Scientist: The starting design is a 63-residue minibinder against a DUF3783 domain-containing protein from Eubacteriales.

The binder is: MSKKELYKKLAEELKKVDSLNQKRAIAFFFLKDNYPELYEELRGKGKIYEKLDEILKIAEKFQ

The target is: MAKVLLFQCENEREIRQILTPMKIQAVSVPKTKFHMTLKELEREDDEEGYFGGAYPEGSMIVMCDFTEKQLDRLLMDFRNRNVKIDYKMVMTATNASWDVLHVYFEAQREKMMYEMAQRDRKRF

Here is the predicted structure of the unmutated complex.
């Protein structure tokens, strides 16, 4: 069953307005749970939070158990409604065991590599 | 590889980037790759992010 995990999204209302008609569940993950893995958060395990300092900046969503059709529709609706999200990730067998900080830093690493490749590949 | 050698290598990698967020990403993978048991301990305590800043300060001594 498709589910979206939401991390530090100030525009949650806009995101949920798109997800609700698609019958996709949205789960808001508070910073106190950022030590947990994506799999634990998908299961909505209850754990006591911890006190922590600063966390990675940026909004992130993690899309769980999406079909290709659901993914295409969601990305189109984000674009059409100008919904801004810094990192859009898909949960996989590999990253399901990663804690939230690991996911964030991997997303940041991928973004750096993409931006460097775009400078080297000018399509004009 | 000794701790000193690891931090010298880390310091060289950190010189290639300018932003604090990029430096924290480098430090994150440095911690996870070289000190996996410490990583898991800090993850359970929610102390990873604070540790990254400590790692970056130590690496400054090797510039």
């Amino acid at each position: 069953m498709a589910k979206v995990l939401l991390f530090q999204c100030e525009n949650e209302r806009e995101i949920r307005q798109i997800l609700t008609p698609m019958k996709i569940q949205a789960v808001s993950v508070p910073k106190t749970k950022f030590h947990m893995t994506l799999k634990e958060l998908e299961r909505e395990d209850d754990e006591e939070g911890y006190f922590g300092g600063a966390y990675p900046e940026g909004s992130m969503i993690v899309m769980c158990d999406f079909t290709e059709k659901q993914l295409d529709r969601l990305l189109m609706d984000f674009r059409n409604r100008n919904v801004k999200i810094d990192y859009k990730m898909v949960m996989t067998a590999t990253n399901a065991s990663w804690d939230v900080l690991h996911v964030y830093f991997e997303a940041q690493r991928e973004k750096m590599m993409y931006e460097m490749a775009q400078r080297d590949r000018k399509r004009f | 590889m000794s701790k000193k050698e690891l931090y010298k290598k880390l310091a060289e990698e950190l010189k290639k980037v300018d932003s604090l967020n990029q430096k924290r990403a480098i430090a994150f993978f440095f911690l996870k790759d070289n000190y996996p048991e410490l990583y898991e301990e800090l993850r359970g305590k929610g102390k990873i992010y604070e540790k990254l800043d400590e790692i970056l300060k130590i690496a400054e001594k090797f510039q």

How does the binder sit?

Colleague: All structures and effects here are computed, by comparing predicted interfaces, and none is measured. The binder's second helix lies against a helical stretch of the target. Its Arg24, Ala25, Phe28 and Phe29 gather around target Phe105, its Gln22 meets Met112, and its Lys32 meets His102. From the third helix, Tyr39 hydrogen-bonds to target Asp99, and Arg43 to the backbone of target His35. From the fourth, Ile48 touches target Leu101, while Tyr49 and Leu52 also reach Phe105.

Scientist: What does the binder replacement p.Gly46Asp do in the first round?

Colleague: It is predicted to be neutral, so the starting design remains the baseline. In this loop, glycine grazes target Tyr50 and Phe51, whereas aspartate hydrogen-bonds to the backbone of Gly52 and Gly53. Losses elsewhere may offset that gain: binder Arg43 leaves His35 and Asp99, and binder Phe28 leaves Leu101.

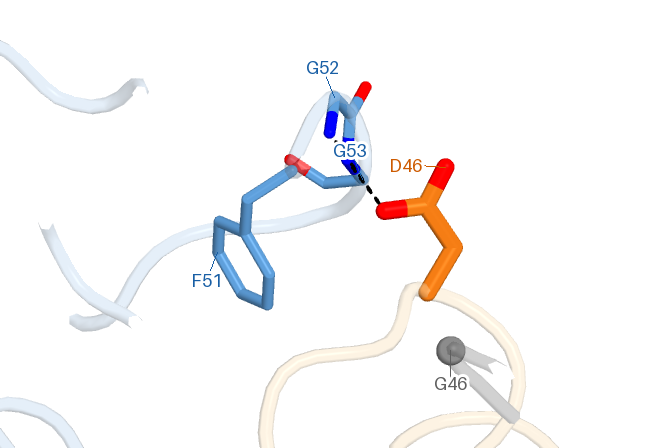
Replacement p.Gly46Asp near target Phe51, Gly52 and Gly53 (blue), old side chain gray and new orange, with the old binder laid onto the new pose. Each close-up shows one of several predicted models, with close polar atoms joined by dashes; the text follows the consensus of the predictions, so the two can differ.

Scientist: What about p.Gln22Trp?

Colleague: That is computed to be favorable and becomes the baseline. Tryptophan keeps glutamine's contact with target Met112 and adds Glu115. Its broad ring probably covers more of the target helix around the methionine.

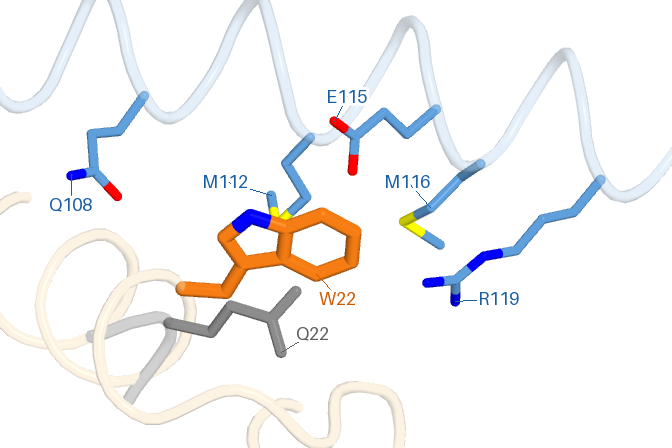
Replacement p.Gln22Trp beside target Met112, Glu115 and Met116.

Scientist: How does p.Tyr39His + p.Arg43His + p.Leu52Met fare?

Colleague: It is far inferior to the baseline by the score. The original residues engage target Asp99, His35 and Phe105, but the variant cannot be placed reliably. Shorter histidines might fail to reach the hydrogen-bond partners, though no single replacement can be blamed.

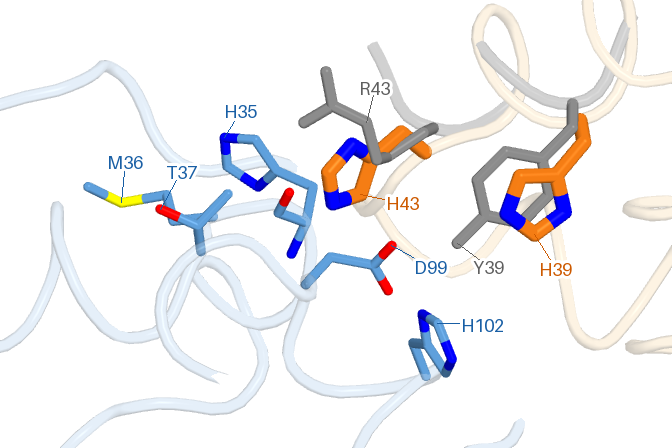
Replacements p.Tyr39His + p.Arg43His near target His35, Asp99 and His102, with the variant laid onto the earlier design's pose.

Scientist: And p.Trp22Val?

Colleague: Valine is predicted to be strongly deleterious. Tryptophan rests against target Met112 and Glu115, while the variant's placement is too uncertain to give contacts. Since glutamine also reaches Met112, length may matter more here than simply being nonpolar.

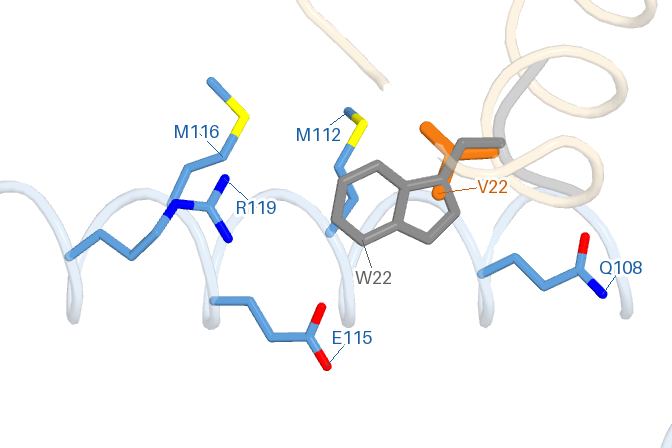
Replacement p.Trp22Val with target Met112, Glu115 and Met116.

Scientist: What happens with p.Tyr39Phe, in the third helix?

Colleague: It is computed to be highly unfavorable. Phenylalanine lacks the hydroxyl through which tyrosine bonds to target Asp99. No dependable pose emerges, but so small a chemical change points to that hydrogen bond.

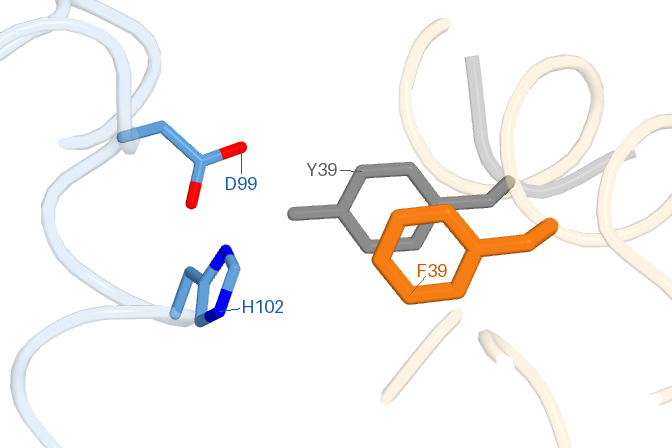
Replacement p.Tyr39Phe beside target Asp99 and His102.

Scientist: Back in the second helix, what of p.Phe29Gln?

Colleague: By the score, it is much inferior. The phenyl ring lies among target His102, Phe105, Glu106 and Arg109. A flexible, polar glutamine is presumably a poor substitute for that flat surface, although the variant's own position is unresolved.

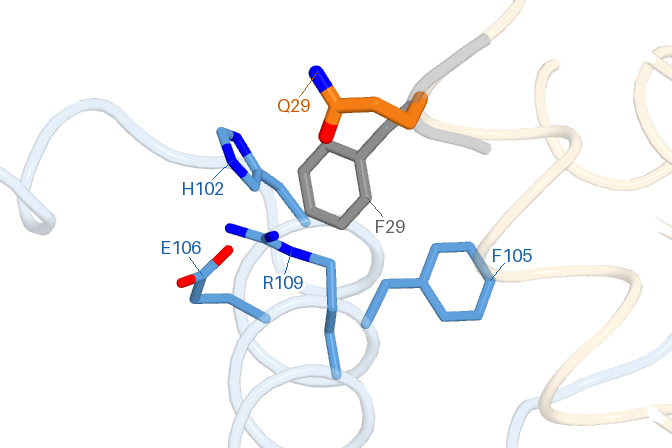
Replacement p.Phe29Gln with target His102, Phe105, Glu106 and Arg109.

Scientist: What does p.Trp22Lys + p.Phe29Asn + p.Lys32Thr give?

Colleague: This round is predicted to be severely deleterious. It removes the rings facing target Met112 and Phe105 and shortens the residue that meets His102. Lost packing is a plausible cause, but there is no trustworthy arrangement to inspect, and the effects cannot be separated.

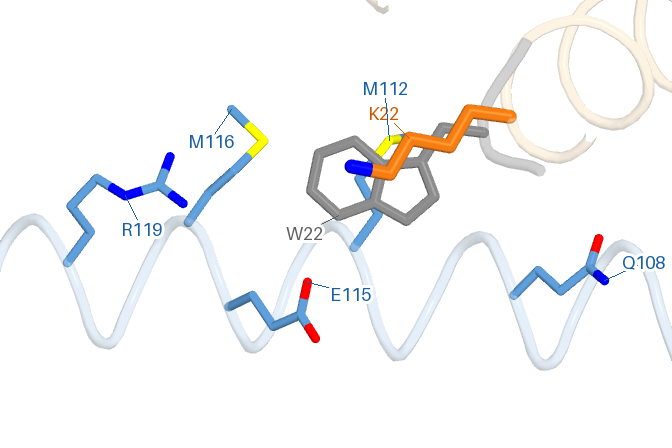
Replacement p.Trp22Lys near target Met112, Glu115 and Met116.

Scientist: And p.Asn21Gln + p.Arg24Ala + p.Phe28His?

Colleague: The combination is computed to be unfavorable, so the baseline still carries only p.Gln22Trp. Where Asn21 brushes target Gln108, Gln21 hydrogen-bonds to it and to the backbone of Ala54 and Glu57. Ala24 keeps target Phe105 and adds Tyr55, while His28 keeps His102 and Phe105 but loses Leu101. The binder also shifts, parting its Phe29 from target Glu106 and its Tyr49 from Ala54. The new hydrogen bonds apparently do not repay the losses.

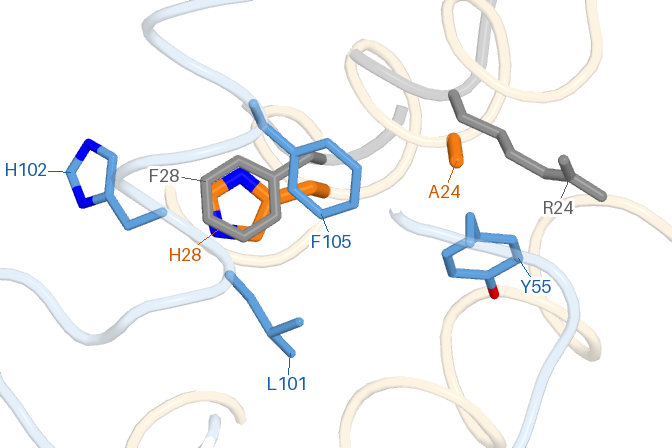
Replacements p.Arg24Ala + p.Phe28His with target Tyr55, Leu101, His102 and Phe105.

Scientist: How does p.Arg43Leu compare?

Colleague: It is far superior by the score and joins Trp22 in the baseline. Leucine gives up arginine's hydrogen bond to the target His35 backbone and nestles against His35, Asp99 and Leu101. Binder Tyr39 gains packing with Asp99, although binder Arg24 and Ala25 loosen from Phe105. A compact nonpolar side chain seems to suit this spot despite the nearby charge.

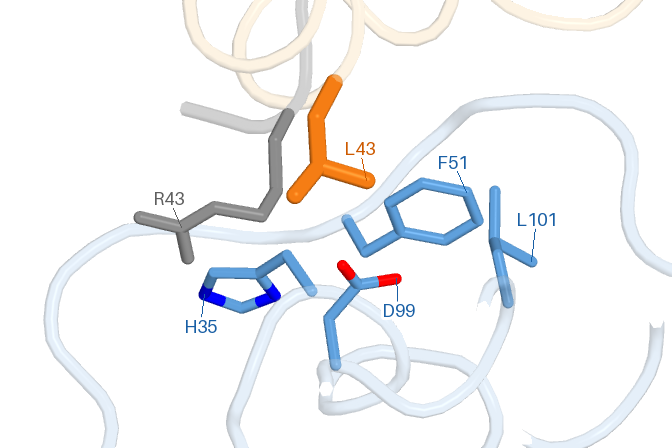
Replacement p.Arg43Leu among target His35, Phe51, Asp99 and Leu101.

Scientist: What is the effect of p.Phe29His?

Colleague: It is predicted to be strongly deleterious. Histidine retains target Glu106 and Arg109 and hydrogen-bonds to the Phe105 backbone, but loses phenylalanine's packing with His102 and Phe105. That suggests contact with these aromatic residues is worth more than the added bond.

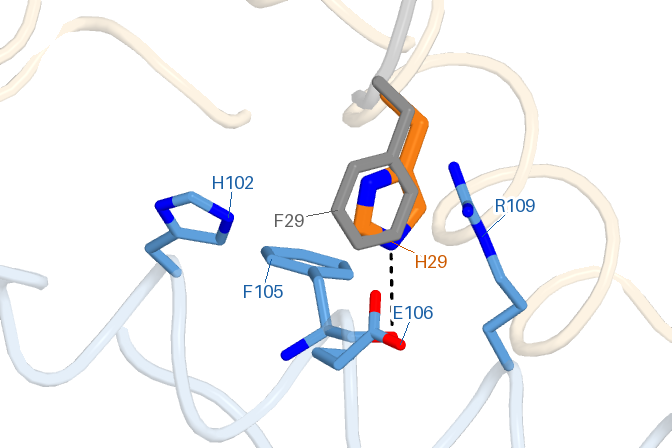
Replacement p.Phe29His beside target His102, Phe105, Glu106 and Arg109.

Scientist: One helical turn away, what about p.Ala25Leu?

Colleague: Leucine is computed to be very unfavorable. Alanine only skims target Phe105 and Gln108, whereas leucine presses against both, plus Arg109 and Met112. Meanwhile binder Trp22 loses Glu115. Crowding is possible, but the contacts alone do not explain so large a drop.

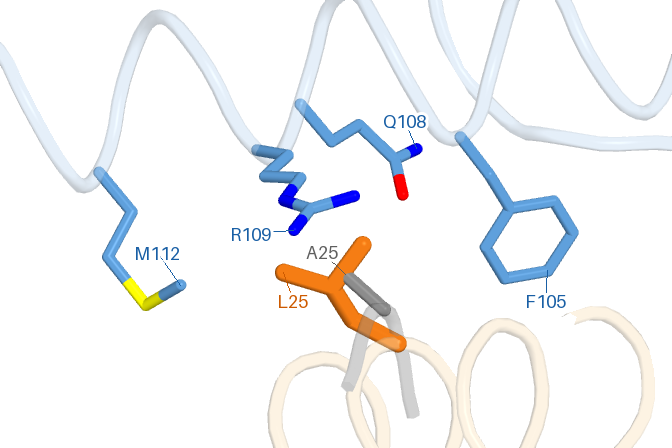
Replacement p.Ala25Leu facing target Phe105, Gln108, Arg109 and Met112.

Scientist: And p.Ala25Ile + p.Gly44Ala + p.Ile48Val?

Colleague: Together they are predicted to be beneficial, and all three enter the baseline. Ile25 extends alanine's slight contact to target Phe105, Gln108, Arg109 and Met112. Ala44 grazes target Tyr50, where glycine has no steady partner, and Val48 preserves the contact with Leu101. Leucine at 25 reaches the same residues as isoleucine, so filling that space cannot be the whole explanation. Isoleucine's branching may fit better, or the other replacements may supply the gain.

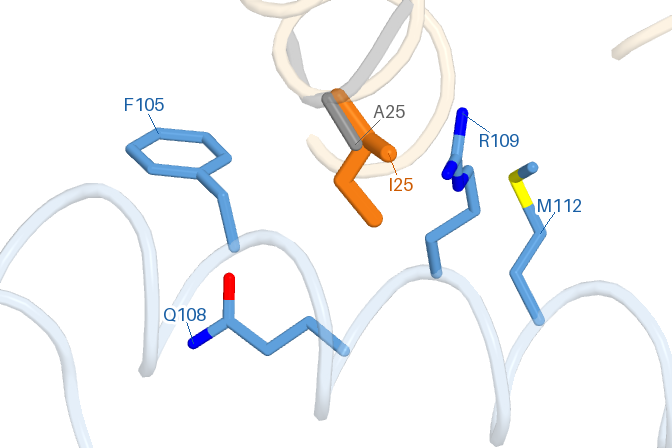
Replacement p.Ala25Ile facing target Phe105, Gln108, Arg109 and Met112.

Scientist: What does p.Phe29Gln do on this baseline?

Colleague: It is again far inferior by the score. Glutamine holds none of the ring's contacts with target His102, Phe105, Glu106 and Arg109, and the binder moves. The replacements gained since its earlier round evidently do not make up for the ring.

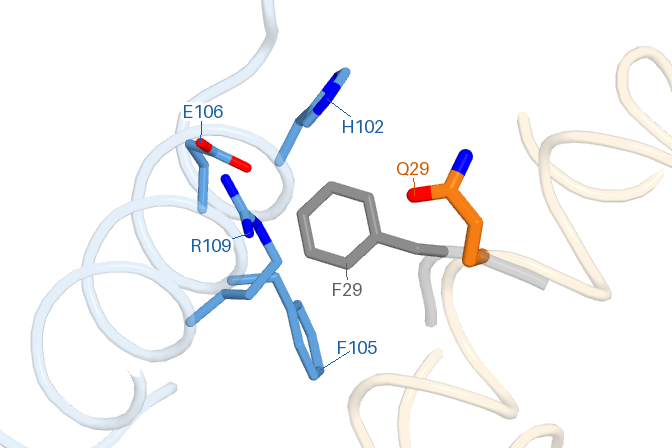
Replacement p.Phe29Gln near target His102, Phe105, Glu106 and Arg109.

Scientist: How about the reversal, p.Leu43Arg?

Colleague: Restoring arginine is computed to be unfavorable, so leucine stays. Both touch target His35 and Asp99, and arginine adds a hydrogen bond to the His35 backbone and a salt bridge with Asp99. The cost of stripping water from a charged, flexible side chain may outweigh those bonds.

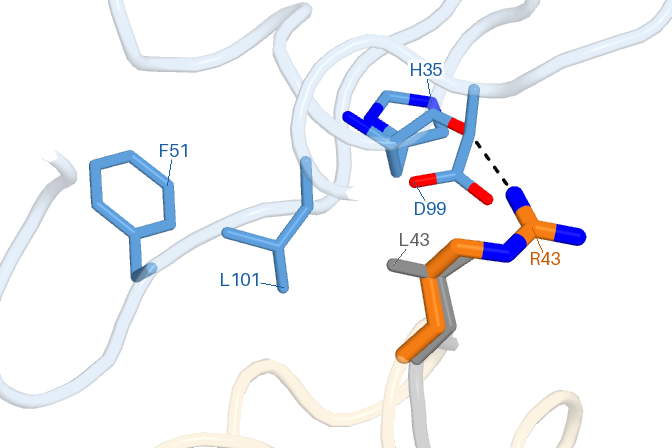
Replacement p.Leu43Arg among target His35, Phe51, Asp99 and Leu101.

Scientist: What comes of p.Asp18Glu?

Colleague: This one is predicted to be neutral and is not carried forward. Neither residue makes lasting contact with the target from this loop, and the charge is unchanged, which probably explains the result.

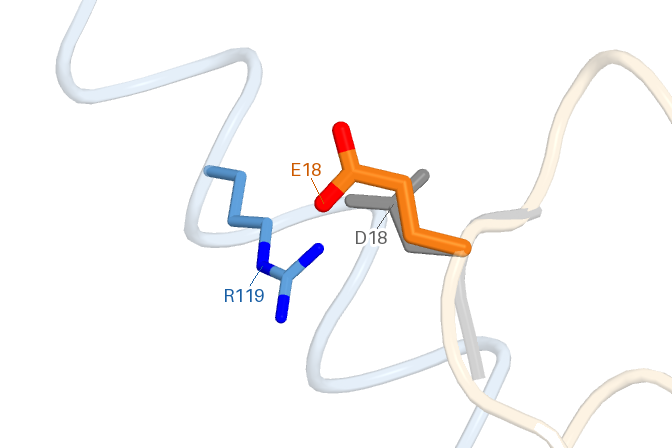
Replacement p.Asp18Glu with target Arg119.

Scientist: And p.Tyr39Phe on the present baseline?

Colleague: Once more it is predicted to be highly deleterious. The ring still leans on target Asp99, but the hydrogen bond is gone. Binder Lys32 forms a salt bridge with Asp99, and binder Glu40 no longer sits close to that like charge. Neither change rescues the design, which strengthens the case for the hydroxyl.

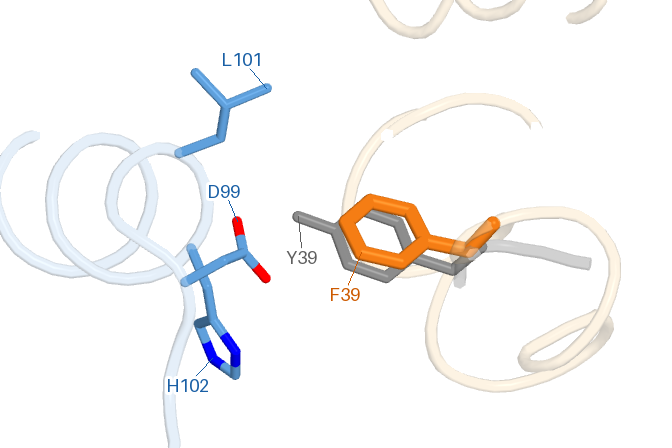
Replacement p.Tyr39Phe beside target Asp99, Leu101 and His102.

Scientist: How does p.Phe29Met turn out?

Colleague: Methionine is much inferior by the score. It makes only glancing contact with target His102 and Glu106 and loses Phe105 and Arg109. Binder Asn21 gains target Met112, and Trp22 gains Arg109 and Met113, without making up the difference. Being nonpolar seems insufficient at 29 without the ring's shape.

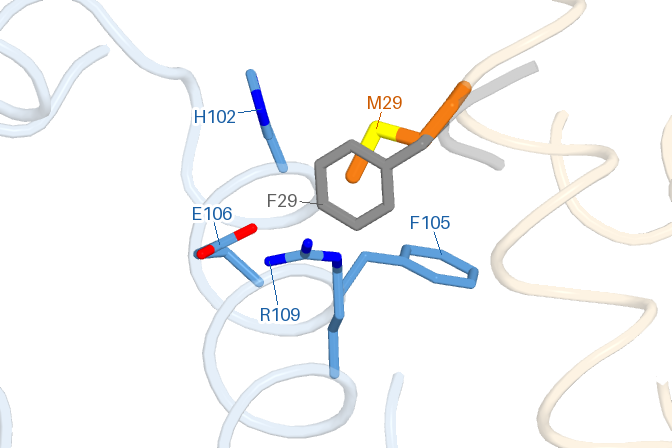
Replacement p.Phe29Met with target His102, Phe105, Glu106 and Arg109.

Scientist: What about p.Trp22Glu + p.Ile25Ser + p.Phe29Gln?

Colleague: That set is computed to be strongly unfavorable, and the baseline stands. Glu22 keeps target Met112 but loses tryptophan's contact with Met116. Ser25 merely brushes target Phe105 and Gln108, Gln29 does the same at Glu106 and Arg109, and the binder changes position. Smaller polar residues probably strip this helix of much of its packing surface, though their separate shares are unknown.

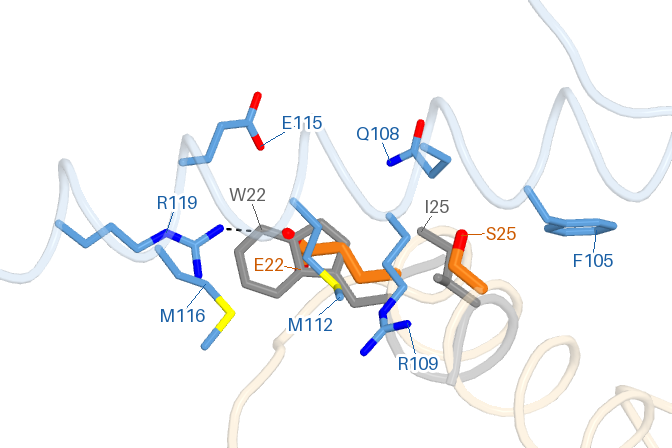
Replacements p.Trp22Glu + p.Ile25Ser near target Phe105, Gln108, Met112 and Met116.

Scientist: Which design is best overall?

Colleague: The one carrying p.Gln22Trp + p.Ala25Ile + p.Arg43Leu + p.Gly44Ala + p.Ile48Val. It is far superior to the start by the score, and its interface is predicted with confidence.

Its sequence is: MSKKELYKKLAEELKKVDSLNWKRIIAFFFLKDNYPELYEELLAKGKVYEKLDEILKIAEKFQ

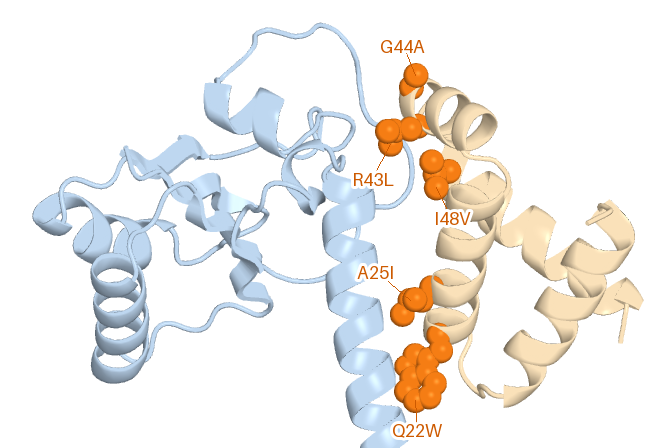
The whole final complex, target pale blue and binder pale orange, with side chains that differ from the start as orange spheres.

Scientist: So what does this target want from a binder?

Colleague: The predictions favor a shaped, largely nonpolar face around target Phe105 and Leu101, supplied here by binder Ile25, Phe28, Phe29, Val48, Tyr49 and Leu52. Single replacements give the clearest evidence at four binder positions. They favor phenylalanine at 29 over glutamine, histidine or methionine, and a broad tryptophan at 22, against target Met112, over glutamine or valine. At 39 they favor tyrosine, whose hydroxyl bonds to target Asp99, and at 43 a compact leucine over arginine. Isoleucine at 25 is supported only together with Ala44 and Val48.

For predicted binding, avoid leucine at 25, the loss of the Tyr39 hydroxyl, and smaller polar residues in place of the second helix's nonpolar face. Avoid, too, choosing a side chain just because it adds a hydrogen bond or salt bridge: at 29 and 43, the predictions favor a well-fitting nonpolar residue over one that makes the extra bond.